Mutating an antibody Fv against a DOMON domain-containing protein

The target is a DOMON domain-containing protein from Cafeteria roenbergensis: MKTIAALAALAISLGSRVQAQTLPTAPCFIYDDDKIEAPCSVSVKNTSSYSIRLYGADAEPEFWSTAAVNGSWADAQGRGFNKNFLYITGANKEGVKIPMTHPVLARHNDSTPTQWQVSFFVPSAFSRNETSVPTPTDKDPSLLTASRLLGGTDWSRVWAQYDSPFTLFGRHNECWVRVQ

The starting Fv, with each chain numbered sequentially: VH: QVQLTESGPGLVAPSQSLSITCTVSGFSENLAGVHWVRQPPGKGLEWLVVIYLLDVKSYNSALKSRLSISKDNSKSQVFLKMNSLQTDDTAMYYCARRRPLGYWGQGTTLTVSS VL: DIELTQSPATLSVTPGDSVSLSCRASQSVHNYLHWYQQKSHESPRLLIKYADVLESGIPSRFSGSGSGTDFTLSINSVETEDFGMYFCQQSYSNIRTFGGGTKLEIK

Modelled complex:
């Protein structure tokens, strides 16, 4: 089965913590001081306004836990975050705690704008292959999957949030747009 | 399970072109994240080039004008080509994979001599 | 390109000694610094990734530290199998570079 996906994203920085033109070209750890893991990318282009990065460039397994939720942006984002947060704090069949990662993704299909997917990146230590990714529990009726982000055209924009919801200043946010 | 195997001509005359092949076993269809690294006899490691998905590539700055990289997914092969060979291109040539490089082939020796 | 300077060039020790190898970058590479071991007639082997993360299967006597421009590989109680070359490598830039290497040899 083919599970390899590549994502080229136009990243536009929406905060003051990190300027888009200063982002590292191959970030598996975005920030020196927090050691919070992020998906690795390859820099294709950097400008003062945006960057183009290729995720999954090595064709290595990378997995995301994804909560499907309905509602407005604000309501769906909060509920989607909480579902993923429960998953990483032990609400998985294996009962393991999973470290938080950067970024948190929120996306929807333009044709179904109230149907949101909110995703956490599964750290490399927990996603070396399909069987090492902790399994979502059957207790949450919403569909939570741990799967690769696959290439496709069913979404146009992804909102990426890099900071804790409690960070008040200097937040790092990006809008990812599929390139090509 | 994943194995990388380099193959090449061994001995080449100066000013000629080199083509060496990295065969990657254990992959299904799409080759990606394959690097070439060389090591002259008794010297250190020199990174040359990488090829990623969607044909995204990055090259050693000093050698870029003489290097090209390509792949054939159906054969699970990555090809390094180097033009205008000189005697100081004599080295062991490795292919390697992952970020950082966790998988290495055994290497293939290239000697550039008249 | 980002230059990596390794020191010392050669380090002679007796098995059981503890040693530290240095790698200094010409500009910050944050934590994108990796360490490799190469024994005679062998391919390089990844030891430490991202400055301080031990690769799976590597003995715990190896450790790494540092960030930015100054990095250290430490070997606690060198064993006879540890003699060989050690290289640092940065992946902060899309153009990768290696250090010149440190030879660890028996005194």
């Amino acid at each position: 089965m083919k599970t390899i996906a590549a994502l080229a994203a136009l990243a536009i920085s929406l905060g003051s913590r990190v300027q888009a033109q200063t982002l590292p070209t191959a970030p598996c750890f975005i920030y020196d001081d927090d050691k919070i893991e992020a998906p690795c990318s390859v820099s294709v282009k950097n400008t003062s306004s945006y960057s183009i990065r290729l995720y999954g460039a090595d064709a290595e397994p990378e997995f995301w836990s994804t909560a499907a939720v309905n509602g407005s942006w604000a309501d769906a984002q909060g509920r989607g975050f909480n579902k993923n947060f429960l998953y990483i704090t032990g609400a998985n069949k294996e009962g393991v705690k999973i470290p938080m990662t950067h970024p948190v993704l929120a996306r929807h299909n333009d044709s179904t704008p109230t149907q949101w997917q909110v995703s956490f990146f599964v750290p490399s230590a927990f996603s070396r292959n399909e069987t090492s990714v902790p399994t979502p529990t059957d207790k949450d009726p919403s569909l939570l999957t741990a799967s690769r982000l696959l290439g496709g055209t069913d979404w146009s924009r992804v909102w990426a949030q890099y900071d804790s919801p409690f960070t008040l200043f200097g937040r790092h946010n990006e809008c990812w747009v599929r390139v090509q | 399970q994943v194995q990388l195997t380099e193959s090449g001509p061994g001995l080449v005359a100066p000013s000629q072109s080199l083509s060496i092949t990295c065969t990657v076993s254990g992959f299904s269809e799409n080759l990606a994240g394959v690097h070439w690294v060389r090591q002259p006899p008794g010297k250190g490691l020199e990174w040359l080039v990488v090829i990623y998905l969607l044909d995204v590539k990055s090259y050693n700055s000093a050698l870029k004008s003489r290097l090209s990289i390509s792949k054939d997914n159906s054969k699970s092969q990555v090809f390094l080509k180097m033009n205008s060979l000189q005697t100081d291109d004599t080295a062991m040539y490795y292919c390697a994979r992952r970020r950082p490089l966790g998988y290495w082939g055994q290497g293939t020796t290239l000697t550039v001599s008249s | 390109d980002i230059e990596l300077t390794q020191s010392p060039a050669t380090l002679s020790v007796t098995p059981g000694d503890s040693v530290s190898l240095s790698c200094r970058a010409s500009q910050s590479v944050h934590n994108y610094l990796h360490w490799y071991q190469q024994k005679s007639h062998e391919s390089p082997r990844l030891l430490i990734k991202y400055a301080d993360v031990l690769e799976s299967g590597i003995p715990s006597r190896f450790s790494g530290s540092g960030s930015g421009t100054d990095f250290t590989l430490s070997i606690n109680s060198v064993e006879t199998e540890d003699f060989g070359m050690y290289f640092c490598q940065q992946s902060y830039s899309n153009i990768r570079t290696f250090g010149g290497g440190t030879k660890l040899e028996i005194k």

Every structure and binding outcome here comes from computation, and none from measurement.

What happens with heavy N30T, G33L and L54M? Asn30 grazes target Ala59, Gly33 grazes target Ala57 and Asp58, and heavy Leu54 rests on target Ala6. The variant is predicted to be very harmful and has no reliable pose. Leucine may crowd the space beside position 33, though that mutation is not tested alone.

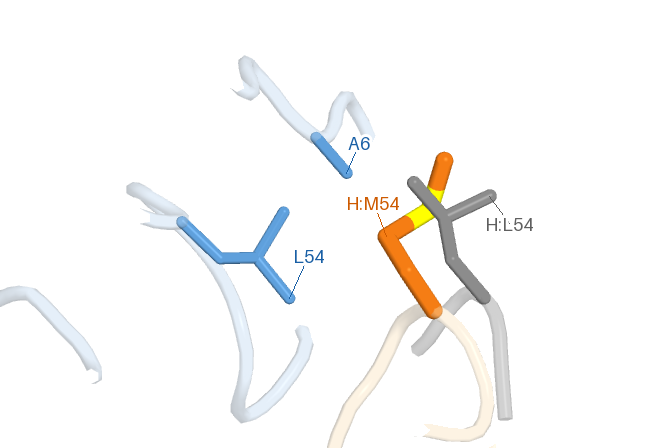
Heavy L54M overlaid on the parent's pose, with the old side chain gray, the new one orange, and target Ala6 and Leu54 blue. In every panel, a dashed line is a polar contact in that particular model; the text follows the consensus of the predictions, so the two can differ.

How do heavy L53Q and light Y92Q and N94H fare? Leu53 contacts target Ala6, Ala57 and Ala59, Tyr92 meets target Pro24 and Thr25, and Asn94 hydrogen-bonds to the target's Ser43 backbone. Together they are predicted to be harmful. The pose is uncertain, but glutamine may replace nonpolar packing poorly.

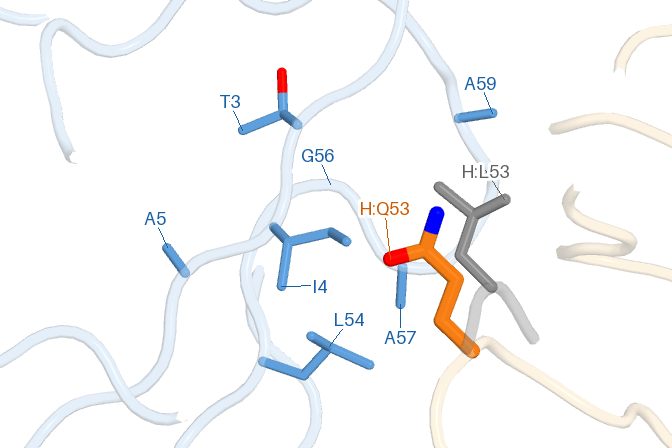
Heavy L53Q near target Ala57 and Ala59.

What about heavy G33F, L53I and R97Y? Gly33 and Leu53 border target Ala57, while Arg97 bonds to the target's Asp58 backbone and forms a salt bridge with its Glu60. This set is predicted to be very harmful. No dependable pose emerges, perhaps because of added bulk and lost charge.

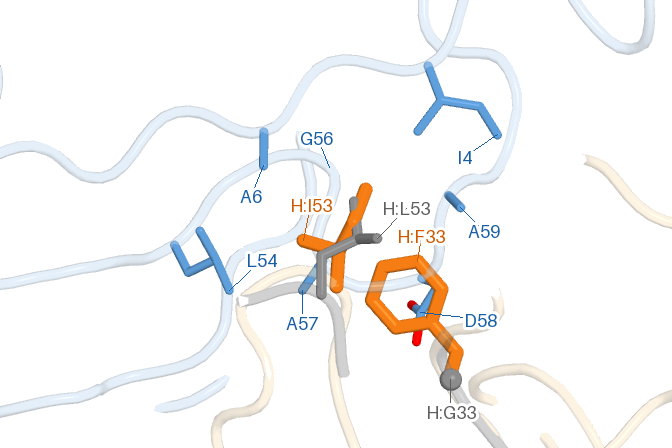
Heavy L53I and G33F overlaid near target Ala57 and Asp58.

What follows from heavy R97I and R98Y with light Y50F? Both CDR-H3 arginines pair with target Glu60, and Tyr50 lies against target Cys28 and Phe29. The predicted effect is very harmful, with no trustworthy pose. Removing both positive charges beside an acidic loop is a plausible cause.

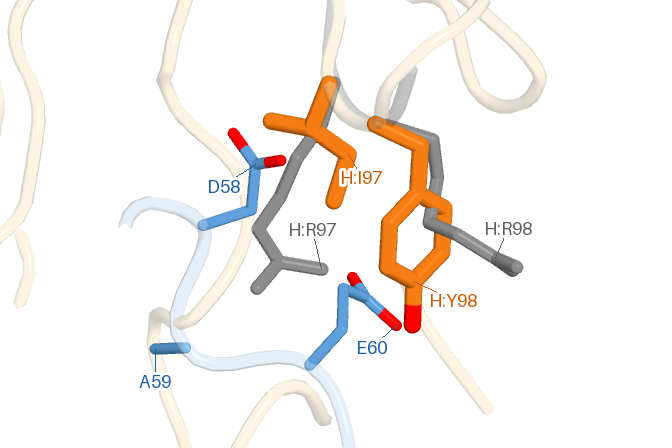
Heavy R98Y and R97I overlaid near target Asp58 and Glu60.

Heavy Glu29 touches target Lys2, and heavy Val56 touches target Val44 and Leu54, so what do E29V and V56A do? They are predicted to be very harmful. The new contacts are unresolved, but alanine may be too short for those hydrophobic strand residues.

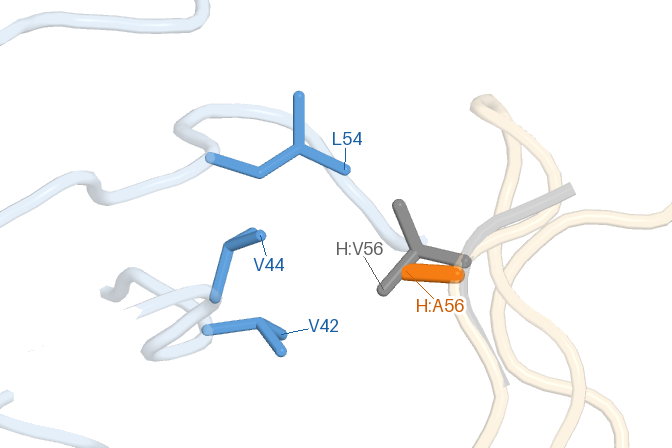
Heavy V56A overlaid near target Val42, Val44 and Leu54.

How does the parent take heavy E29L and N30S with light H30N? The heavy residues sit by target Lys2 and Ala59, and light His30 hydrogen-bonds to target Asp32. The combination is predicted to be very harmful. Without a credible pose, contacts cannot explain why.

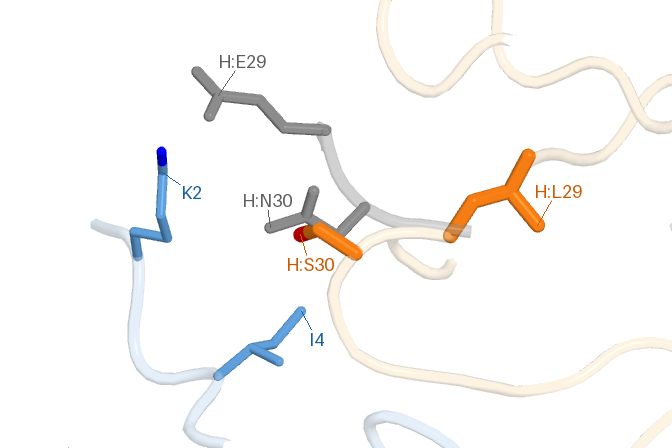
Heavy E29L and N30S overlaid near target Lys2 and Ile4.

What if light H30N comes with heavy N30M and light N94T? The original residues touch target Asp32, Ala59 and Ser43, respectively. This variant is also predicted to be very harmful. Its placement is uncertain, and disrupted light-chain hydrogen bonds are only one possibility.

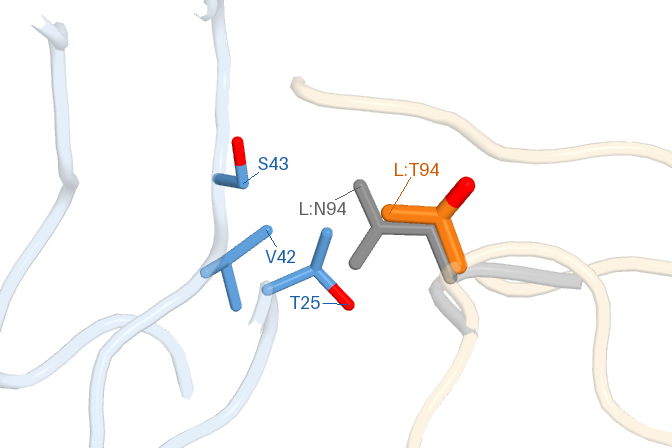
Light N94T overlaid near target Thr25 and Ser43.

What comes of heavy A32Y and R97K with light H30Y? Ala32 sits against target Asp58 and Ala59, Arg97 pairs with target Glu60, and His30 bonds to target Asp32. The mutations are predicted to be very harmful and yield no reliable complex. Lysine keeps the charge, so altered shape at any of these sites may matter.

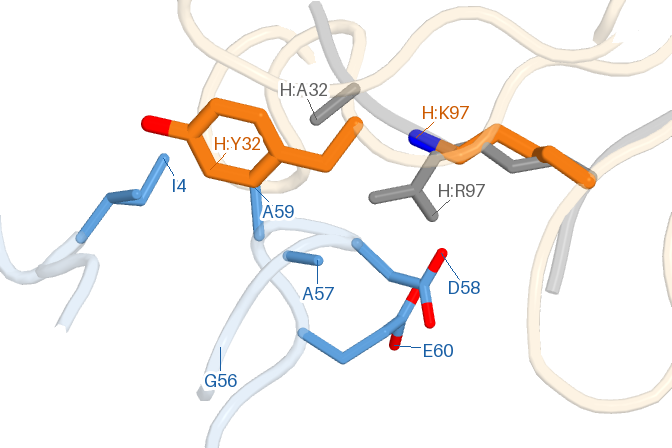
Heavy A32Y and R97K overlaid near target Asp58, Ala59 and Glu60.

How do heavy R99Q and light N31T compare with the parent? Arg99 touches target Ala26 and Cys40 and forms a salt bridge with target Asp58, while Asn31 meets target Phe29. The pair is predicted to be very harmful. No clear pose results, possibly because glutamine cannot offset the aspartate's charge.

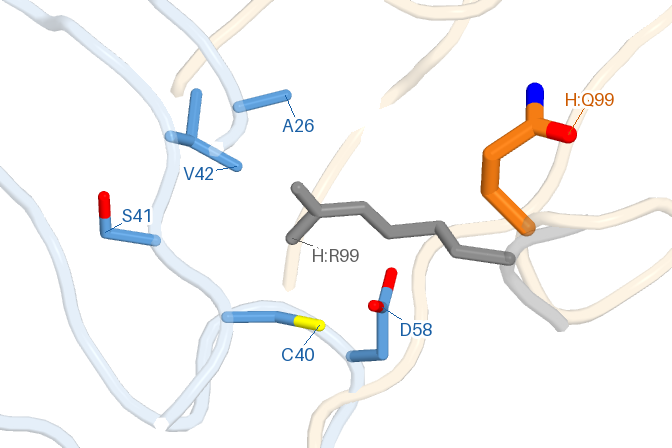
Heavy R99Q overlaid near target Cys40 and Asp58.

What about heavy G33A and L53I with light Y50F? Gly33 and Leu53 adjoin target Ala57, and Tyr50 contacts target Cys28 and Phe29. Though chemically modest, these mutations are predicted to be very harmful, leaving the pose unresolved. Every variant replacing Gly33 so far fares badly, hinting at little room there, but each carries other mutations.

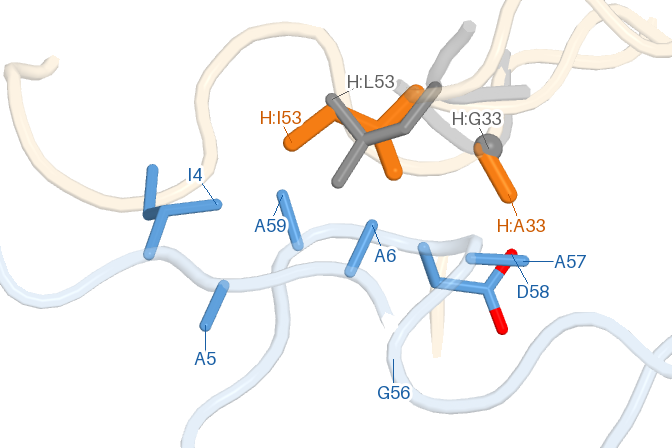
Heavy L53I and G33A overlaid near target Ala57 and Asp58.

What do heavy A32S and light Y32R bring? Ala32 meets target Asp58 and Ala59, while Tyr32 covers target Pro24, Ala26 and Pro27 and bonds to the backbone of target Cys28 and Phe29. The result is predicted to be very harmful. No pose is convincing, and arginine may be a poor substitute for a ring on this largely nonpolar loop.

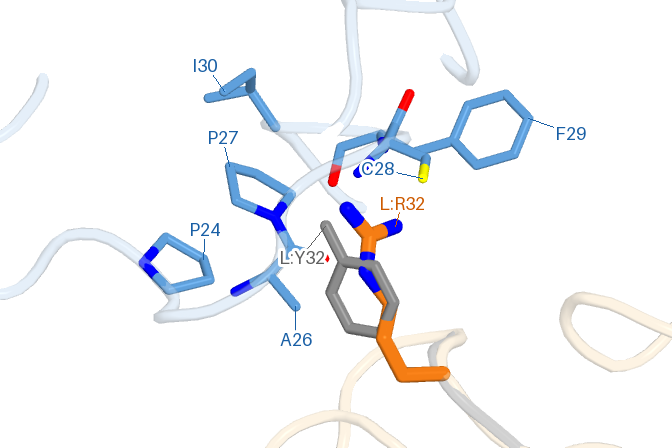
Light Y32R overlaid near target Pro24, Pro27 and Phe29.

How do heavy L53F and V56P with light N31W turn out? Leu53 contacts target Ala6, Ala57 and Ala59, Val56 meets target Val44 and Leu54, and Asn31 touches target Phe29. They are predicted to be very harmful, with no dependable placement. Proline may distort CDR-H2, or the new rings may not fit.

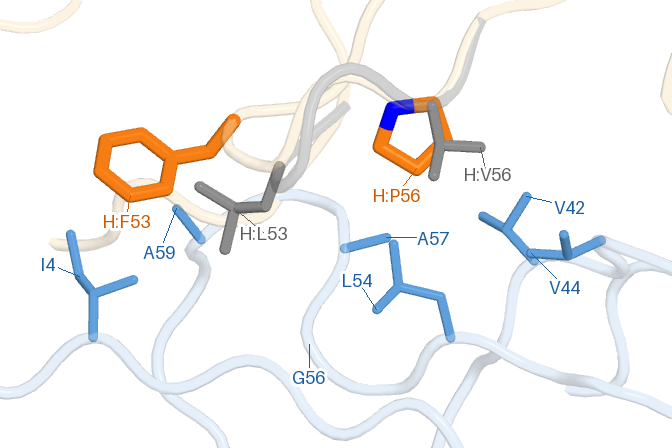
Heavy L53F and V56P overlaid near target Val44, Leu54 and Ala57.

What happens with heavy A32G and light S93Q? Ala32 rests on target Asp58 and Ala59, and Ser93 only brushes target Thr25. The pair is predicted to be helpful, and this variant becomes the parent. Gly32 skims target Ala57 through Ala59, Gln93 makes no lasting contact, and light Tyr32 loses its packing against target Pro27. These contacts do not explain the gain.

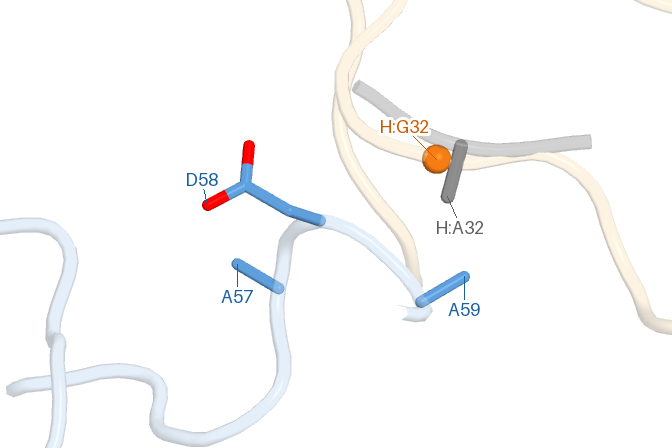
Heavy A32G near target Ala57, Asp58 and Ala59.

What follows from heavy G32F with light N31H and Y32F? In the parent, Gly32 skims the target's Ala57 loop, Asn31 brushes target Asp32, and Tyr32 lies against target Phe29 and bonds to its backbone. This set is predicted to be helpful and is carried forward into a new parent.

The pose shifts. Heavy Phe32 contacts target Ile4, Ala5, Ala6, Ala57 and Ala59, light His31 hydrogen-bonds to target Ser124 and the Ala125 backbone, and light Phe32 rests on target Cys28 and Phe29. Heavy Gly33 takes over the backbone bond to target Ala57 from heavy Leu53, which leaves target Ala6 and Ala57, while heavy His35 and Tyr52 gain hydrogen bonds to target Asp58. Nonpolar burial and new polar bonds may both contribute. No mutation earns sole credit, and the earlier variant with tyrosine at heavy 32 suggests that a ring there is no guarantee.

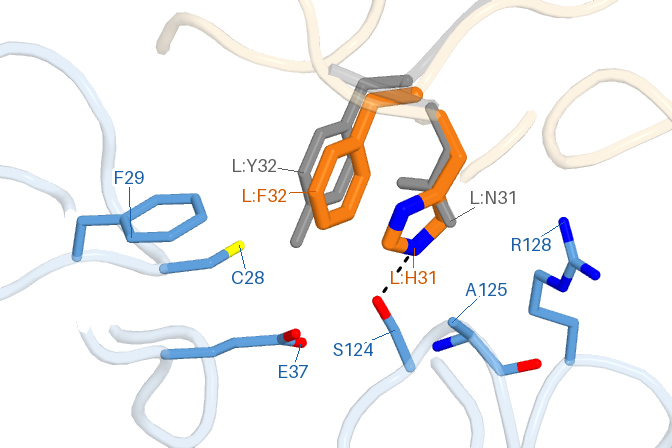
Light Y32F and N31H near target Phe29, Ser124 and Ala125, with the old binder overlaid on the new pose.

How do heavy F32G and Y52L fare? Phe32 spans the target's Ile4 and Ala57 segments, while Tyr52 contacts target Val42 and Ala57 and bonds to target Asp58. The variant is predicted to be very harmful. Gly32 makes only glancing contact, and Leu52 keeps the packing without the hydrogen bond. Heavy His35 also loses its bond to target Asp58, and the bond to target Ala57 returns to heavy Leu53. Reduced burial and a less well paired aspartate probably share the blame.

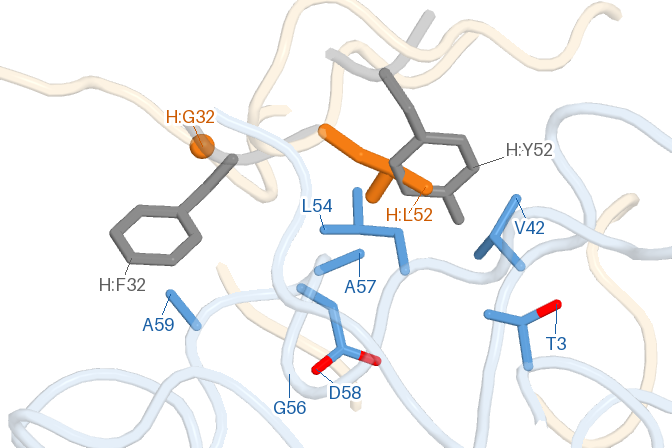
Heavy F32G and Y52L near target Val42, Ala57 and Asp58.

What about heavy F32S, Y52V and L54M? Phe32 and Tyr52 both meet the target's Ala57 loop, and heavy Leu54 now touches target Val44. The predicted effect is very harmful. No reliable pose remains, plausibly because smaller side chains cannot fill in for the rings.

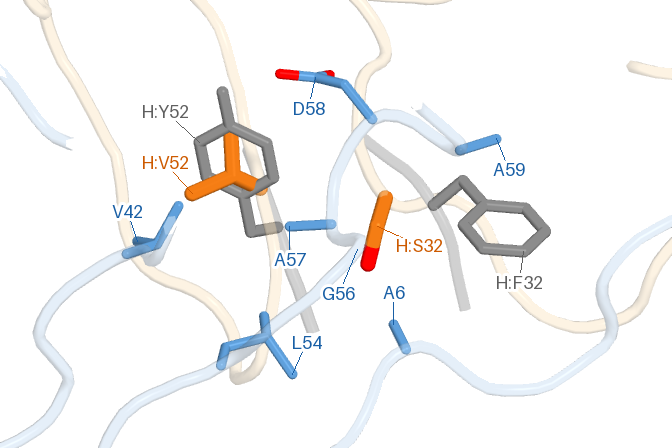
Heavy F32S and Y52V overlaid near target Ala6, Val42 and Asp58.

What do heavy R98K and light H30Y do? In this parent, Arg98 lies against target Ala59 and His30 against target Phe29. They are predicted to be very harmful, although lysine preserves the charge. The pose is too uncertain for contacts to supply a reason.

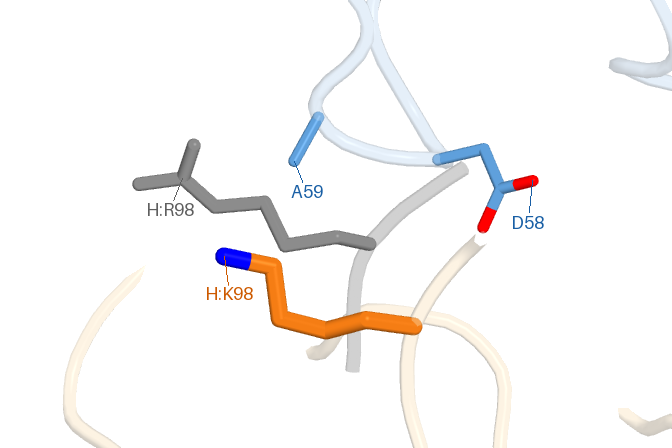
Heavy R98K near target Asp58 and Ala59.

The best design differs from the start by heavy A32F and light N31H, Y32F and S93Q. It is predicted to be far better than the start, with moderate confidence in its interface: VH: QVQLTESGPGLVAPSQSLSITCTVSGFSENLFGVHWVRQPPGKGLEWLVVIYLLDVKSYNSALKSRLSISKDNSKSQVFLKMNSLQTDDTAMYYCARRRPLGYWGQGTTLTVSS VL: DIELTQSPATLSVTPGDSVSLSCRASQSVHHFLHWYQQKSHESPRLLIKYADVLESGIPSRFSGSGSGTDFTLSINSVETEDFGMYFCQQSYQNIRTFGGGTKLEIK

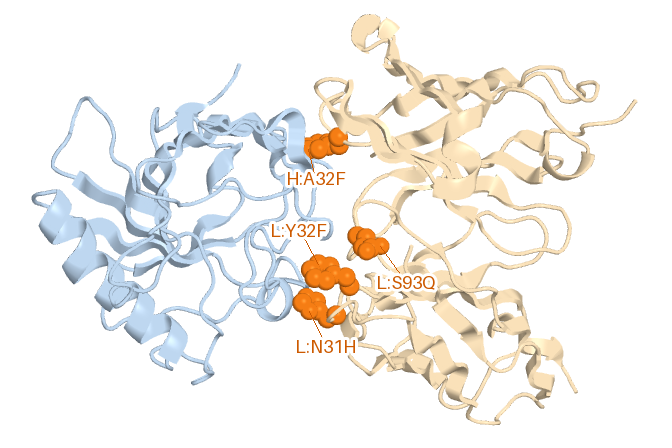
The final complex, with the target pale blue, the binder pale orange and side chains that differ from the start as orange spheres.

The predictions favor a binder that surrounds target Asp58 with polar partners: heavy His35 and Tyr52, the heavy Arg99 backbone, and a salt bridge from light Arg96. Nearby, they favor phenylalanine at heavy 32 against the target's alanine-rich surface, glycine at heavy 33 for close backbone bonding, and aliphatic residues at heavy 53, 54 and 56 against target Val42, Val44 and Leu54. On the light chain, they favor rings at 30, 32 and 92 around target Phe29, histidine at 31 beside target Ser124, and aspartate at 52 opposite target Arg128.

They disfavor enlarging heavy Gly33, shrinking heavy Phe32 and Tyr52 together, and replacing heavy Val56, light His30 or the CDR-H3 arginines. Because every variant combines mutations, these preferences for individual positions remain inferences.